A site made of exposed strands and loops poses a mixed chemical problem: a binder must cover nonpolar side chains while replacing the water around backbone amides and charged groups. The target here was bacterial deoxyuridine 5'-triphosphate nucleotidohydrolase, and its partner was a 63-residue minibinder. Nothing was assayed; all structures and effects on binding were predicted by a model.

Target sequence: MLTLKMKKMRPGAIIPKRATAGSAGLDLCACTEGEVVLKAGKRTVIPTGIAIAIENNETAAFIYARSGLGIKHGISLSNGVGVIDSDYRGEICVGLINTSNEDYAIQPGERIAQLVLAPVIPAEPTEVETLDETERGAGGFGSTGR

Starting binder sequence: MSKKEQFKQAYVRFWFENVGNTHSKAKEEALKEFARAKAKKLGLTRAEMKEAIDEAFAKAEDE

At the outset, the binder's Trp15, Phe16 and Phe57 gathered around target Val45, while a binder loop carrying Asn21 and His23 paired with the backbone of target Val83 and Asp85. Each mutant was built on, and compared with, the running best.

The first mutant combined W15Y, F57Y and E61F. Binder Trp15, in helix 1, had rested on target Val45, Cys93 and Gly95; Phe57, in helix 3, on target Val45 and Cys93; and Glu61, in the tail, had grazed target Lys42 and Arg43. Our calculations indicated that the set was neutral toward complex formation, and it was not kept. Tyr57 additionally reached target Pro47 and Phe61 engaged target Arg43, but Tyr15 retained only Val45. Gains and losses may have cancelled.

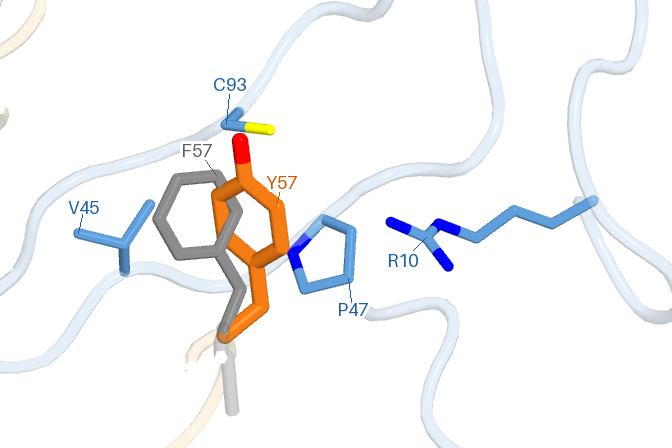
F57Y (old side chain gray, new orange) with target Arg10, Val45, Pro47 and Cys93 (blue). Each close-up shows one of several predicted models, with close polar atoms joined by dashes; the discussion ignores those that don't recur across predictions.

F57Y was then made alone, adding a hydroxyl to the ring that lay on target Val45 and Cys93. It was likely an improvement and became the running best. Tyr57 kept both contacts and added target Pro47, while binder Asp54 gained a salt bridge to target Arg10. The longer side chain plausibly covered this patch more fully.

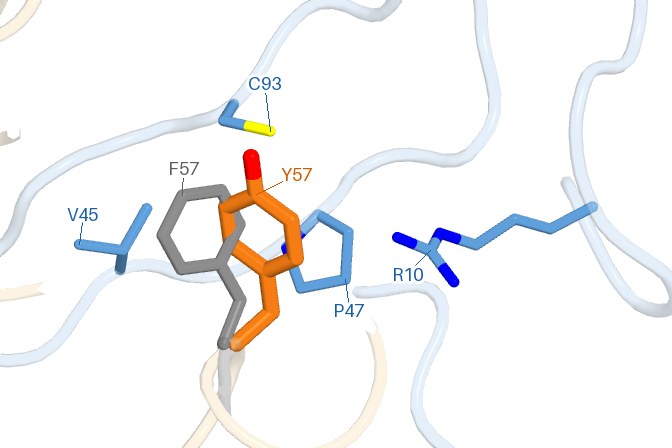
F57Y with target Arg10, Val45, Pro47 and Cys93.

D62Q removed the charge from a tail residue that only brushed target Lys42. Predicted affinity was essentially unaltered, and the running best stood. Gln62 found no lasting partner, suggesting that the position contributed little in this arrangement of the tail.

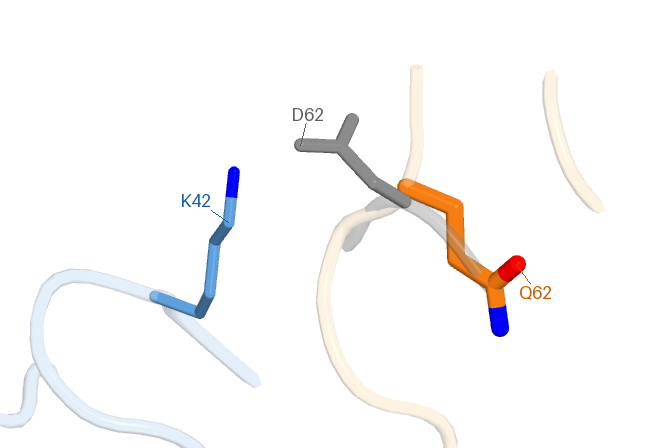
D62Q beside target Lys42.

E61F replaced a glutamate that now held target Arg43 through packing, a backbone hydrogen bond and a salt bridge. Calculations indicated a neutral effect on complex formation, so Glu61 stayed. Phe61 preserved all but the salt bridge, which was apparently dispensable or compensated. Because this mutant differed from the first only at position 15, W15Y had probably offset the benefit of F57Y there.

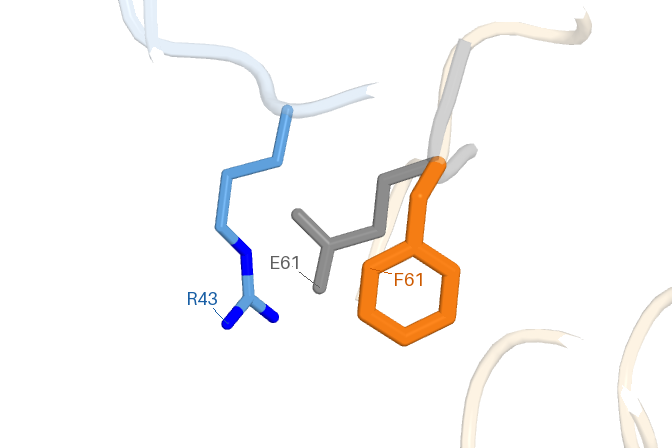
E61F beside target Arg43.

E61Q turned the same glutamate, paired with target Arg43, into an amide. This was likely a step forward and was retained. Gln61 hydrogen-bonded to the backbone of target Val37 and Lys39 and lay against Leu38 and Lys42, while binder Asp62 took over the bonds to Arg43. An amide can donate hydrogen bonds, as neither a carboxylate nor a phenyl ring can, which may have favored this rearrangement.

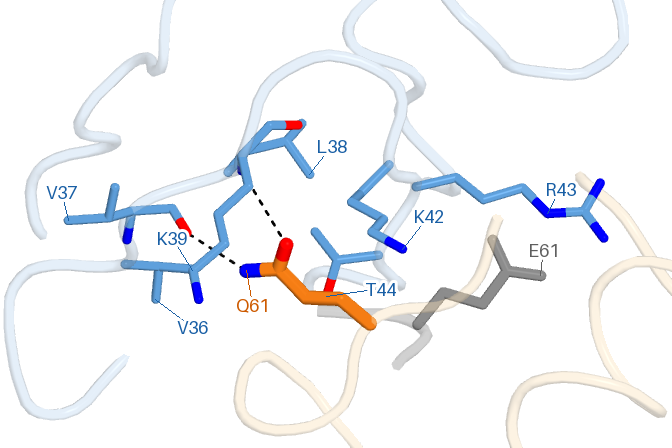
E61Q with target Val37, Leu38, Lys39, Lys42 and Arg43.

N21Q, H23R and D54E came together. Binder Asn21 had hydrogen-bonded to target Asn79, Val83 and Gly95; His23 had nestled against target Ile84, Tyr88 and Ile92; and Asp54, in helix 3, had scarcely reached target Arg10. Predicted affinity was compromised, and the set was dropped. Glu54 formed a salt bridge to Arg10, but Gln21 lost the bonds to Asn79 and Gly95, and Arg23 lost Ile92. The longer loop residues may have fitted poorly, although no single mutation could be blamed.

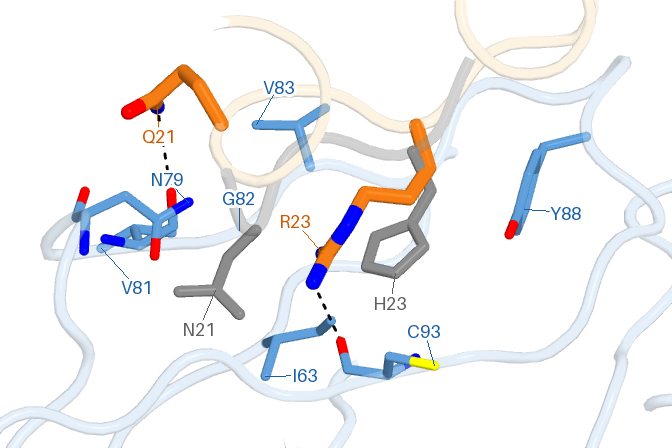
H23R and N21Q with target Asn79, Val81, Val83, Tyr88 and Cys93.

A58P altered a helix 3 residue whose backbone was hydrogen-bonded to that of target Val45. Our calculations indicated that it strongly disfavored complex formation. Pro58 made only glancing contacts, and the tail lost backbone bonds to target Arg43. Proline lacks an amide hydrogen and strains helices, either of which could explain the damage.

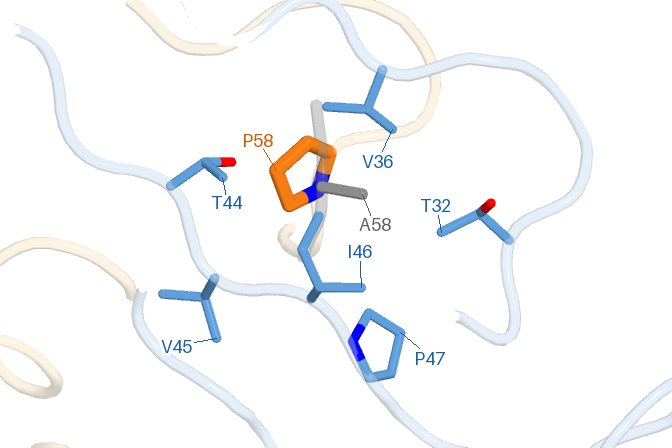
A58P with target Thr32, Val36, Thr44 and Val45.

E63V changed the binder's terminal residue, which had a salt bridge to target Lys42 and a backbone bond to Arg43. It was likely a setback. Val63 still bonded to Arg43 through its backbone, but the salt bridge vanished and binder Gln61 released target Val37 and Leu38, suggesting a loosened tail.

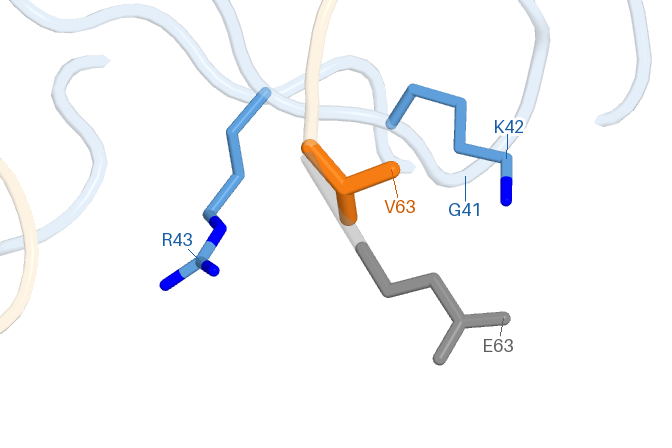
E63V with target Gly41, Lys42 and Arg43.

D62Q recurred, now that Asp62 held target Arg43 by a salt bridge and a backbone bond. Modelled affinity was compromised, leaving the running best unchanged. Gln62 had no stable contact, and binder Gln61 again lost part of its hold. The formerly neutral mutation probably carried a cost because the aspartate had since acquired a role.

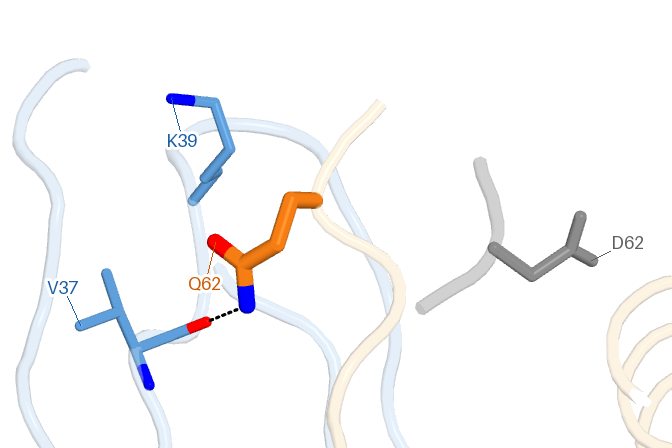
D62Q with target Val37 and Lys39, the old binder superimposed on the new pose.

The next mutant joined T22N with D62Q and E63V. Binder Thr22 had only skimmed target Asn79 and Val83, whereas the two acidic tail residues had paired with target Arg43 and Lys42. Calculations indicated that the combination favored complex formation, and all three mutations were carried forward. Asn22 bonded to the backbone of Val83. The tail shifted register: Gln62 assumed the former role of Gln61 at target Val37, Leu38, Lys39 and Lys42, and Val63 settled against Arg43. Two individually unfavorable mutations may thus have cooperated, though the contribution of T22N was not isolated.

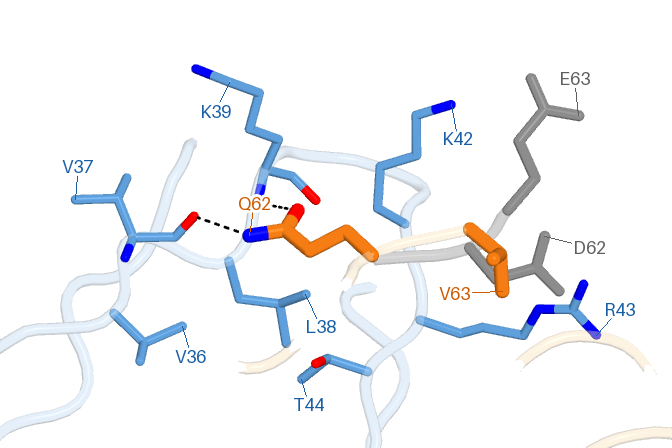
D62Q and E63V with target Val37, Leu38, Lys39, Lys42 and Arg43, the old binder superimposed on the new pose.

H23Y enlarged the loop residue seated among target Ile84, Tyr88, Ile92 and Cys93. It was likely a step backward. Tyr23 preserved the hydrogen bonds to the target backbone but exchanged Ile92 for target Ile63, hinting that the larger ring sat differently in the pocket.

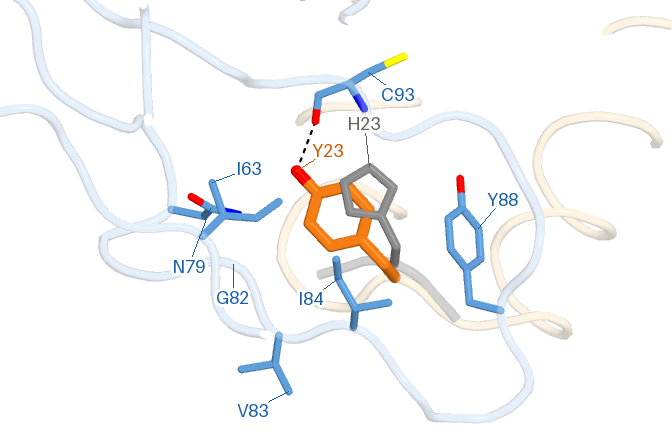
H23Y with target Ile63, Val83, Ile84, Tyr88 and Cys93.

H23D put a carboxylate in that pocket, where histidine also bonded to the backbone of target Cys93. Predicted affinity was severely compromised. No reliable binding geometry emerged, so new contacts could not be assigned; burying a charge among largely nonpolar residues was a plausible cause.

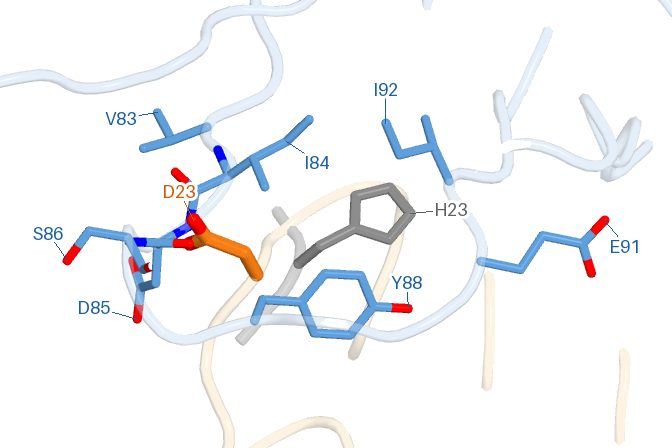
H23D, overlaid on the earlier design's pose, with target Val83, Ile84, Asp85, Tyr88 and Ile92.

W15K replaced the indole covering target Val45, Cys93 and Gly95. Our calculations indicated that it greatly disfavored complex formation. Lys15 reached Val45 and Cys93 but not Gly95. A flexible, charged chain presumably substituted poorly for a broad, flat ring.

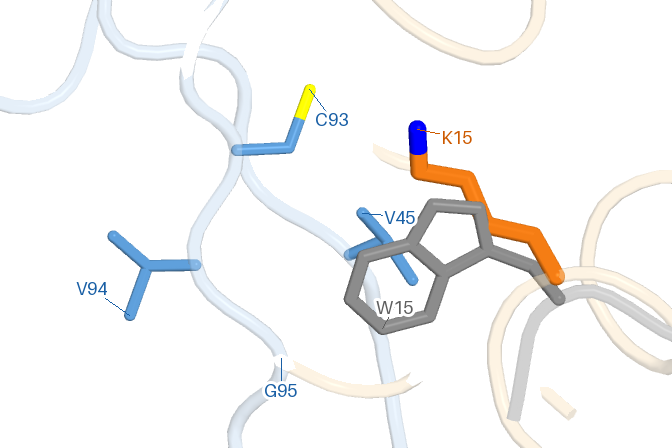
W15K with target Val45, Cys93, Val94 and Gly95.

A60G removed the methyl group of a tail residue that touched target Val36 and made a backbone bond to Thr44. It was likely an improvement and entered the running best. Gly60 kept the bond but lost Val36, and binder Arg13 no longer lay near the like charge of target Arg43. The local contacts did not explain the gain; added backbone freedom may have eased the tail's fit.

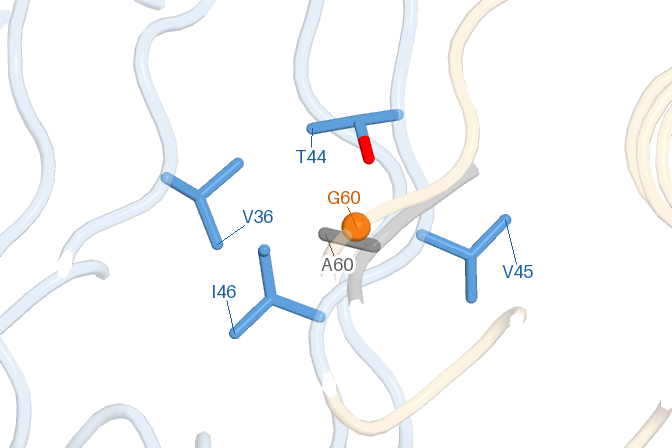
A60G with target Val36, Thr44, Val45 and Ile46.

N21I, K59L and Q62W were introduced jointly. Binder Asn21 had bonded to target Ser78, Asn79, Val83 and Gly95; Lys59, in helix 3, had hardly met target Glu33 and Val36; and Gln62 had bonded to target Val37 and Lys39. Computed affinity fell sharply, and the binder could not be placed with confidence. Losing two hydrogen-bonding amides was a reasonable explanation, but the individual effects were unresolved.

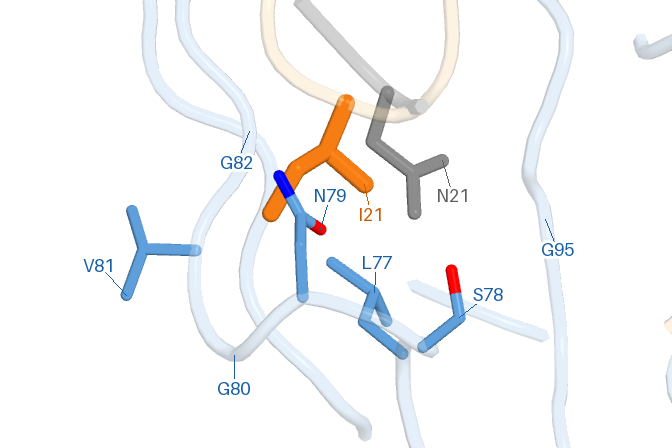
N21I, overlaid on the earlier design's pose, with target Ser78, Asn79, Val81 and Gly95.

Another mutant carried W15V, N22D and H23M. Binder Trp15 had covered target Val45, Cys93 and Gly95, while Asn22 and His23 had bonded to the backbone of target Val83 and Cys93, respectively. Calculations indicated that the set strongly disfavored complex formation, and it was discarded. Asp22 kept its bond, Met23 occupied the pocket without bonding to Cys93, and Val15 touched only Val45. Lost coverage and the missing bond may both have contributed.

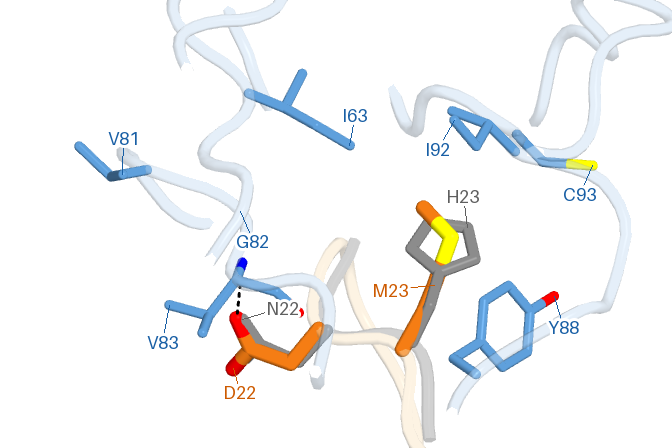
H23M and N22D with target Val83, Tyr88, Ile92 and Cys93.

The best design overall carried T22N, F57Y, A60G, E61Q, D62Q and E63V. It was predicted to bind far better than the start, with a confidently modelled interface.

Final binder sequence: MSKKEQFKQAYVRFWFENVGNNHSKAKEEALKEFARAKAKKLGLTRAEMKEAIDEAYAKGQQV

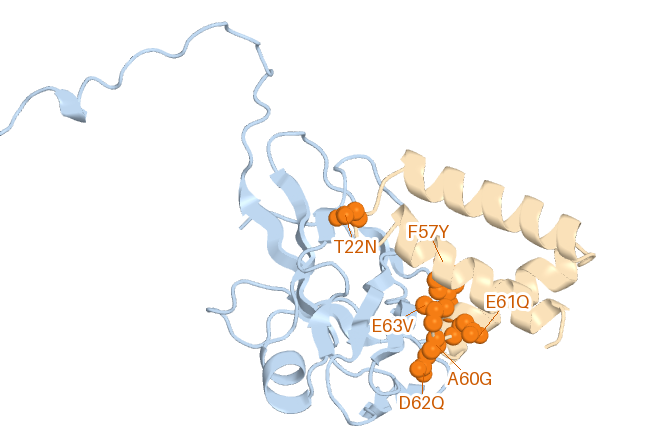
The final complex, with the target pale blue, the binder pale orange and side chains differing from the start as orange spheres.

Taken together, the predictions favored broad aromatic coverage around target Val45, Pro47, Cys93 and Gly95, supplied by binder Trp15 and Tyr57 alongside the unvaried Phe16. In the binder loop, they favored short amides at positions 21 and 22, although these were varied only in combinations, and histidine at 23, which combined a compact ring with hydrogen bonding. The preferred tail had glycine at 60, a glutamine placed to meet the backbone of target Val37 and Lys39, and a following residue paired with target Arg43; mutations there depended on their neighbors. The predictions argued against smaller or charged residues at binder position 15, charge or extra bulk at 23, proline at 58 and, more tentatively, hydrophobic replacements for the amides that bonded to the target backbone.